The target is an ABM domain-containing protein from Chloroflexota: MAAISRTVISIKEGKMGDAYQLVDAQSHLASEIDGMIGFLVAQTGENELTVMGVYETTKAAETATPVVMQAMGTMASLMEGEPNRGIYPGVWFSE

The starting antibody Fv, with VH and VL each numbered sequentially: VH: QVQLKQSGPGLVAPSQSLSITCTVSGFSLSSHQISWVRQPPGKGLEWLGVIGVFGYSTYNSALKSRLTISKDNSKSQVFLKMNSLQSEDTARYYCASSDAIDLYIEYWGQGTSVTVSA VL: DVLMTQSPLSLPVSLGDQASISCRSSQSHSKSSGNNLLEWYLQKPGQSPKLLIYKVSNRYSGVPNRFSGSGSGTDFTLKISRVEAEDLGVYYCFQNPLIYQTFGGGTKLEIK

In silico complex, binder last:
């Protein structure tokens, strides 16, 4: 069963532009994380980013947590606190 | 002044556990990550694992089942624990730091010489 | 898992020679305009390793310009244009993607 991760990131006031640059630099992660199909990054608030990861299985999403959170650490100076991550069984569709 | 100071036992009996503490100064564990690297006598460097700014660790896959890397930011300490040591685990063990942005390993501890003998 | 293979294992030189050290990754982690997080370290006898090159070709602060790194994909090279006595020791390449970090086996640069 496929899984979706949701990682919510609070960005410090005035740092969203810098955050976009670092997110763009992470575009390669989909090919480096075992069992990840892809990921999306959305600005879900004035100072909030939400990263959605799509995984082949829930186990793959759970196994990826240390790697994903370490990658998030490269943006830690731009963040208010630690990212908030949840993993949910789910489906995804592409045309 | 950046420093990484290591402590821990130098002699370990087979099948026992190794514990090494790396105490850092001159930077914060909330902005820097700590890698662990070992070097058997006369051999090359072997990466063991890293602990990131949010306290999550990744490990060398061959050793993952025997390794735990943890930290206490308030004490500026990072801990390596390795279980079930055998003679091939005899090595010099280093902790080393990177800032979280550039990730290259910039500062190294003095190393802890660990010998596993019966 | 990624395997990093260095060659040669031992490189005897005379002072002033040019030296070239090769590193090959078993998997490509190179992306579009992205760089490999490929690093070079020098370990002198009795010392901890020291960073020379990061992101394939960038010299770390204080590293002389006789050191240069190059490469892409799976193949990387460290060159020393004129070897000096302080350059002797063991050179390691290190692949530092976020997931699987691996040192090469080392290349000993030594006097003939």
């Amino acid at each position: 069963m496929a899984a979706i991760s949701r990682t919510v990131i609070s960005i410090k006031e005035g740092k969203m532009g810098d955050a976009y640059q670092l997110v763009d630099a992470q575009s390669h992660l989909a090919s480096e994380i075992d069992g990840m199909i892809g990921f999306l990054v959305a600005q879900t608030g004035e100072n909030e980013l939400t990263v959605m990861g799509v995984y082949e299985t829930t186990k793959a999403a759970e196994t990826a947590t240390p790697v994903v959170m370490q990658a998030m650490g490269t943006m830690a100076s731009l963040m208010e606190g630690e990212p908030n991550r949840g993993i949910y069984p789910g489906v995804w569709f592409s045309e | 002044q950046v420093q990484l100071k290591q402590s821990g036992p130098g002699l370990v009996a087979p099948s026992q556990s190794l514990s090494i503490t790396c105490t850092v100064s001159g930077f914060s564990l909330s902005s820097h990550q700590i890698s662990w690297v070992r070097q058997p006598p006369g051999k090359g460097l072997e990466w063991l694992g890293v602990i990131g700014v949010f306290g999550y660790s990744t490990y060398n896959s061959a050793l993952k089942s025997r390794l735990t890397i943890s930290k206490d930011n308030s004490k500026s300490q990072v801990f390596l624990k390795m279980n079930s040591l055998q003679s091939e685990d005899t090595a010099r063990y280093y902790c080393a730091s990177s800032d979280a942005i550039d990730l290259y390993i910039e500062y190294w501890g003095q190393g802890t010489s660990v010998t596993v003998s019966a | 898992d990624v395997l990093m293979t260095q060659s040669p294992l031992s490189l005897p030189v005379s002072l002033g020679d040019q030296a070239s050290i090769s590193c090959r990754s078993s998997q490509s982690h190179s992306k579009s305009s992205g760089n490999n997080l490929l690093e070079w370290y020098l370990q002198k006898p009795g010392q901890s390793p020291k960073l020379l090159i990061y992101k394939v070709s960038n010299r770390y602060s204080g590293v002389p310009n006789r050191f240069s790194g190059s490469g892409s994909g799976t193949d990387f090279t460290l060159k020393i244009s004129r070897v000096e006595a302080e350059d002797l020791g063991v050179y390691y390449c290190f692949q530092n993607p976020l997931i699987y970090q691996t040192f090469g086996g080392g290349t000993k640069l030594e006097i003939k």

All structures and outcomes here are computed rather than measured, so real binding may differ.

Round 1 swaps S to L at VH position 57 and L to F at VH position 103. The serine grazes target P66, and the leucine rests on target T74. With these swaps in place, the binder is predicted to fall far short of the starting design, which remains the template, the best design so far. VH L57 still only grazes target P66, while VH F103 spreads over target Q70, A71 and T74, and the binder shifts. The bulkier ring may force a poorer fit, though either swap could be responsible.

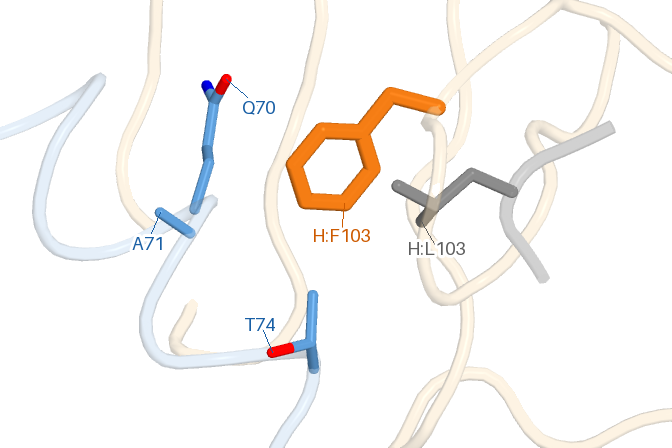
L to F at VH position 103, with the old side chain gray, the new one orange, and target Q70, A71 and T74 blue. The close-ups each come from a single predicted structure, whose polar contacts are dashed; the description keeps to bonds found in a majority of the models.

Round 2 swaps F to W at VH position 54 and I to P at VL position 99. The phenylalanine covers a largely nonpolar patch of target M69, M72, G73, A76, M79, E82 and P83, and the isoleucine meets target E32, I33 and V67. The pair is modelled as roughly binding-neutral, so the template stays. Tryptophan covers the same patch, proline keeps only target V67, and VH Y56 gains a hydrogen bond to target E82. Gains and losses may cancel.

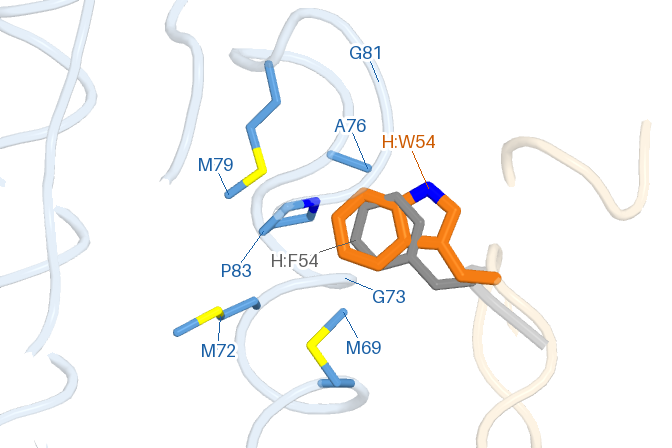
F to W at VH position 54, beside target M69, M72, M79 and P83.

Round 3 swaps V to L at VH position 53, which lies against target G73, and F to V at VH position 54, on the methionine-rich patch. Following these swaps, the target is expected to be bound far more weakly than by the template. No reliable pose emerges, so the new contacts are unknown. Valine is plausibly too small for the patch, and leucine may crowd the helix at target G73.

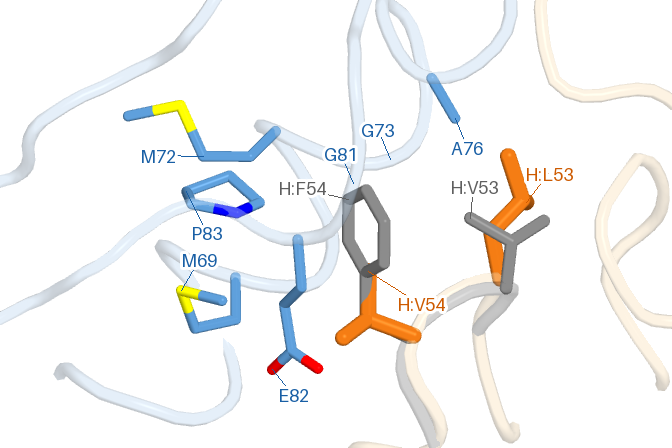
V to L at VH position 53 and F to V at VH position 54, overlaid on the template's pose near target M69, G73 and A76.

Round 4 swaps F to A at VH position 54, on the same patch, and L to I at VH position 103, next to target T74. With both in place, the modelled binder appears to underperform the template badly. It cannot be placed with confidence. Losing a whole ring seems a likelier cause than exchanging two isomers.

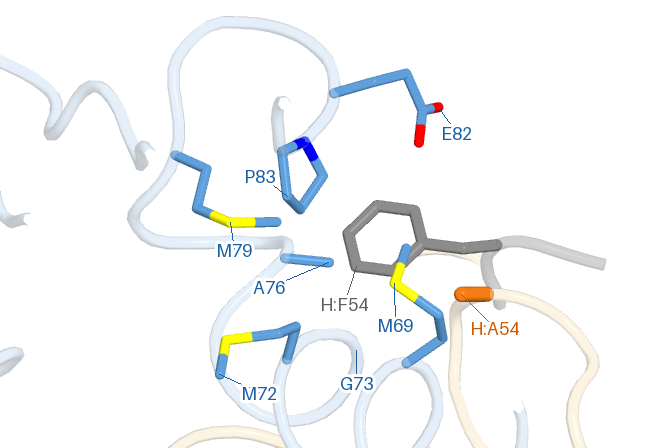
F to A at VH position 54, with target M69, M72, A76 and M79.

Round 5 swaps Y to V at VH position 56 and L to N at VL position 98. The tyrosine lies along target T65, P66 and M69, and the leucine touches target A71. The pair is a large predicted loss for binding. The pose is uncertain, but valine probably cannot span the stretch of helix that tyrosine covers, and the asparagine may add to the cost.

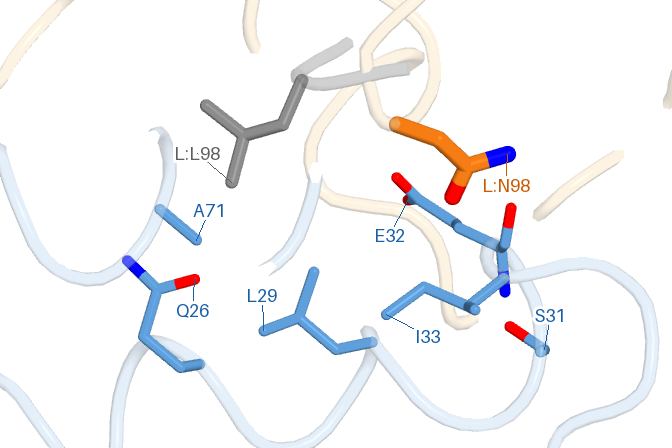
L to N at VL position 98, overlaid on the template's pose near target L29, E32 and A71.

Round 6 swaps F to A at VH position 54, on the methionine-rich patch, and S to L at VH position 57, at the edge of target P66. Following these swaps, the target is expected to be held much less well than by the template. No dependable pose results. The likely problem is that a methyl group buries little of the patch, although neither swap is tested alone.

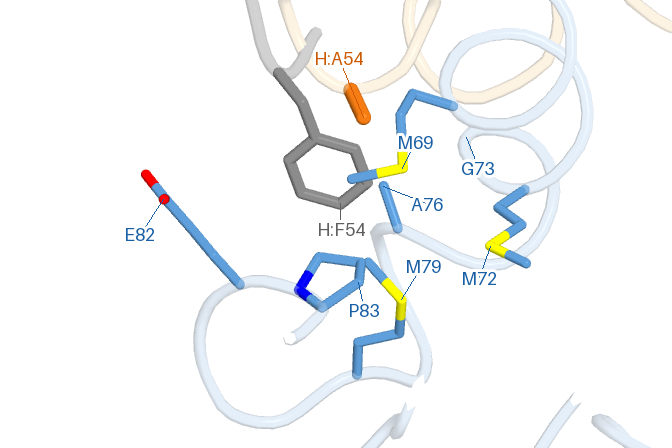
F to A at VH position 54, facing target G73, A76, E82 and P83.

Round 7 swaps F to L at VH position 54 and Y to L at VH position 56, replacing two rings that both touch target M69. With the leucines in place, the binder is predicted to trail the template by a wide margin. Its placement is unresolved. Leucine is hydrophobic too, which suggests that ring size or flatness matters at one or both positions.

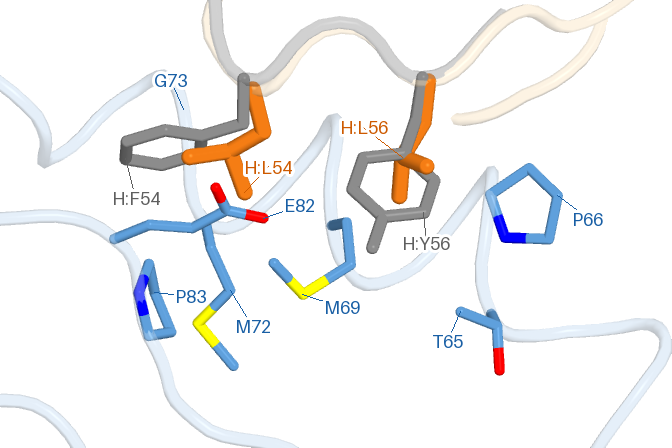
F to L at VH position 54 and Y to L at VH position 56, overlaid on the template's pose near target P66, M69 and M72.

Round 8 swaps F to V at VH position 54, over the target methionines, and I to G at VL position 99, against target E32, I33 and V67. The combination is a heavy loss for computed binding. There is no trustworthy pose to inspect, but both swaps remove nonpolar surface, plausibly loosening two parts of the interface at once.

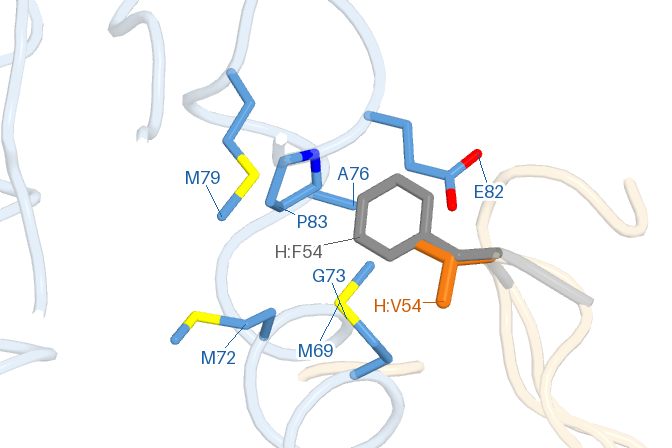
F to V at VH position 54, overlaid on the template's pose near target M69, M72 and M79.

Round 9 alters those same two contacts, swapping F to K at VH position 54 and I to N at VL position 99. Following these swaps, the target is predicted to be bound far worse than by the template, which is still the starting design. The new contacts cannot be assigned. Lysine could in principle pair with target E82, but placing its charge among methionines is probably costly, as may be the polar asparagine.

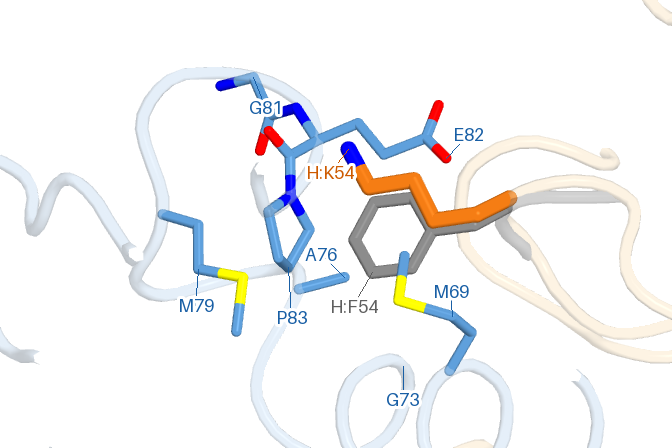
F to K at VH position 54, overlaid on the template's pose near target M69, M79 and E82.

Round 10 swaps F to W at VH position 54, on the methionine-rich patch, and L to K at VL position 98, against target A71. With these in place, the modelled binder appears to outbind the template, and both swaps are carried forward. Tryptophan keeps the patch and adds target G81, VH Y56 hydrogen-bonds to target E82, and the lysine has no stable partner. The broader ring may suit the patch, but it brings no net gain in round 2, so the accompanying swap seems to matter.

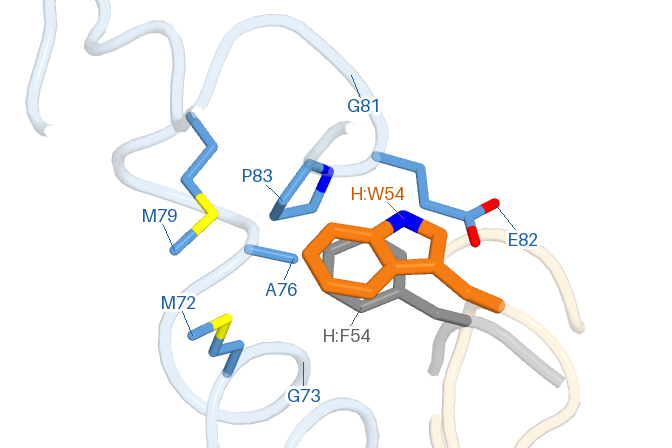
F to W at VH position 54, beside target M72, M79, G81 and E82.

Round 11 swaps Y to S at VH position 56 and T to Y at VH position 58. In the new template, the tyrosine contacts target P66, M69 and Q70 and hydrogen-bonds to target E82, while the threonine meets target V67 and Q70. The pair is a large predicted loss for binding and is dropped. No convincing pose appears. Serine is probably too short to replace the ring, and a tyrosine two positions along may not fit.

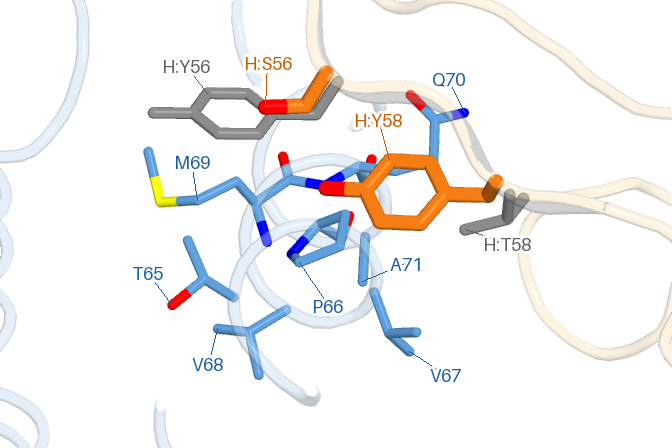
Y to S at VH position 56 and T to Y at VH position 58, overlaid on the template's pose near target P66, V67, M69 and Q70.

Round 12 swaps V to I at VH position 53, against target G73, and S to R at VL position 32, which brushes target D24 and A25. Following these swaps, the target is expected to be bound less well than by the template, which stays. Arginine forms a salt bridge with target D24, but isoleucine loses target G73 and only skims target A76. The charge pair may not repay the loss of valine's close fit.

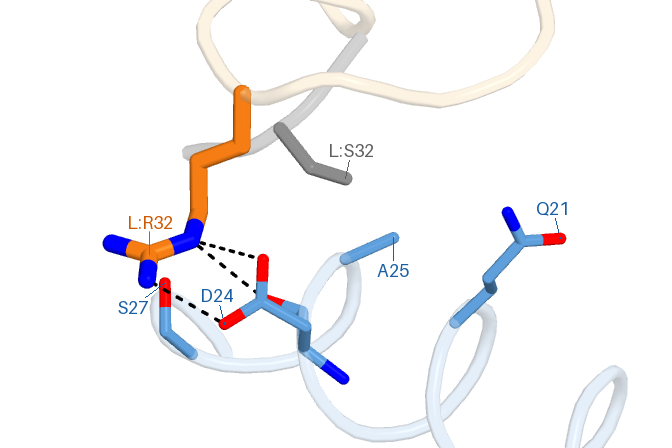
S to R at VL position 32, with target Q21, D24, A25 and S27.

Round 13 swaps L to P at VH position 103, on target T74, and P to S at VL position 97, which has no lasting target contact. With both in place, the binder is predicted to outbind the template and replaces it. The new proline makes no consistent contact, and the serine only grazes target H28 and E32, so their own contacts do not explain the gain. Elsewhere, VL K98 reaches target E32, VL N35 meets target A25, and VH T58 trades packing for a hydrogen bond to target Q70. Since proline restricts the backbone, the swaps may act by reshaping their loops.

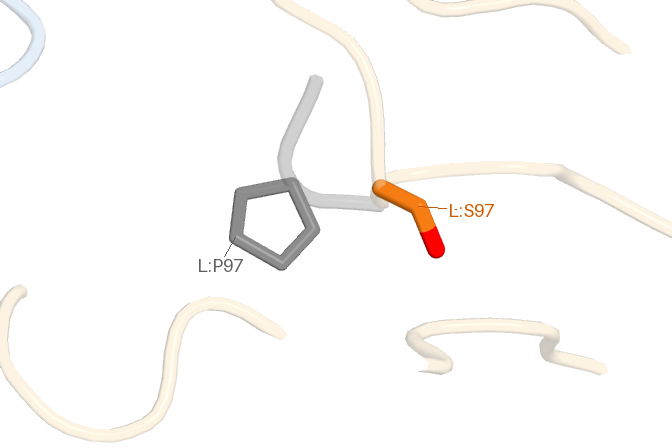
P to S at VL position 97, with the earlier binder overlaid on the variant's pose.

Round 14 swaps S to R at VL position 32, now without a regular partner, and K to L at VL position 98, which forms a salt bridge with target E32. The pair is a modelled loss for binding and is not kept. Leucine returns to target A71, arginine hydrogen-bonds to the backbone of target E32, and VH T58 loses its hydrogen bond to target Q70. Giving up the salt bridge is a plausible cause.

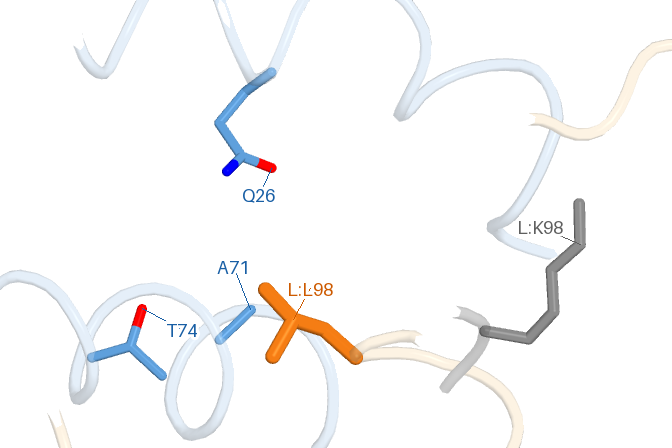
K to L at VL position 98, with the earlier binder overlaid on the variant's pose near target Q26, A71 and T74.

Round 15 swaps I to A at VH position 101, which lightly touches target L22, T74, M75 and S77, and S to R at the unengaged VL position 32. Following these swaps, the target is expected to be bound about as well as by the template, which is retained. Alanine just reaches target T74, and arginine grazes target D24. Both positions seem peripheral. Unless the two effects cancel, this suggests that arginine's companion swaps drive the losses in rounds 12 and 14.

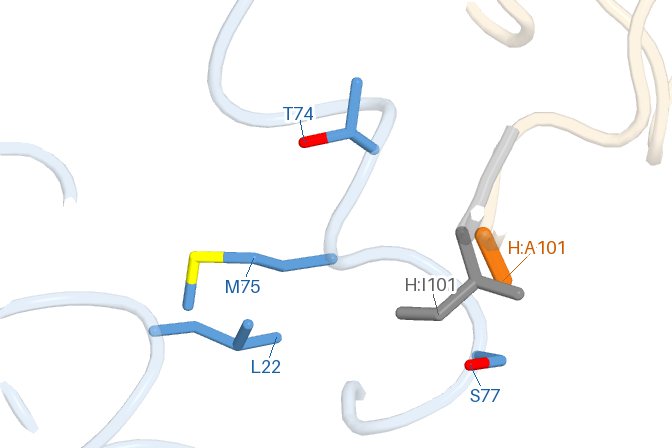
I to A at VH position 101, beside target L22, T74, M75 and S77.

The best predicted design comes from round 13 and differs from the start by VH W54, VH P103, VL S97 and VL K98: VH: QVQLKQSGPGLVAPSQSLSITCTVSGFSLSSHQISWVRQPPGKGLEWLGVIGVWGYSTYNSALKSRLTISKDNSKSQVFLKMNSLQSEDTARYYCASSDAIDPYIEYWGQGTSVTVSA VL: DVLMTQSPLSLPVSLGDQASISCRSSQSHSKSSGNNLLEWYLQKPGQSPKLLIYKVSNRYSGVPNRFSGSGSGTDFTLKISRVEAEDLGVYYCFQNSKIYQTFGGGTKLEIK

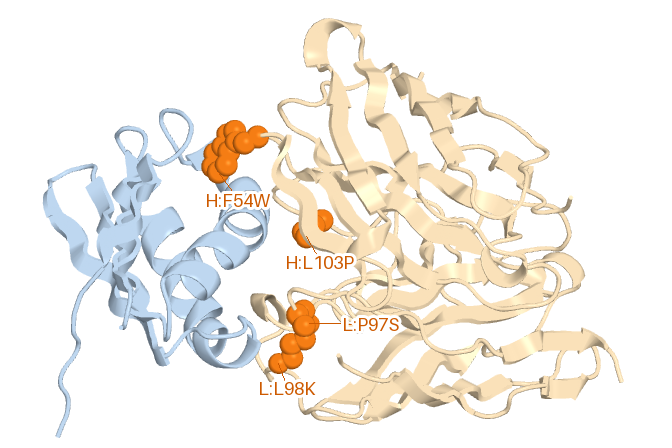
The whole final complex, with the target pale blue, the binder pale orange and the side chains that differ from the start as orange spheres.

Against this target, the predictions favor two aromatic anchors: tryptophan or phenylalanine at VH position 54 on the methionine-rich patch, and tyrosine at VH position 56, lying against target P66 and M69 and hydrogen-bonding to target E82. Around them, the favored design keeps a compact VH V53 against target G73 and polar VH Q33 and T58 hydrogen-bonded to target Q70. It pairs a positive VL K98 with target E32 and sets a nonpolar VL I99 against target L29, I33 and V67. VH P103 and VL S97 are favored together, possibly for loop shape.

Because every swap comes with a partner, lessons about single positions remain inferences. The predictions most consistently disfavor designs that lose the ring at VH position 54 or 56. More tentatively, they argue against extra bulk at VH positions 53, 58 and 103, and they show no benefit from arginine at VL position 32, even when it forms a salt bridge.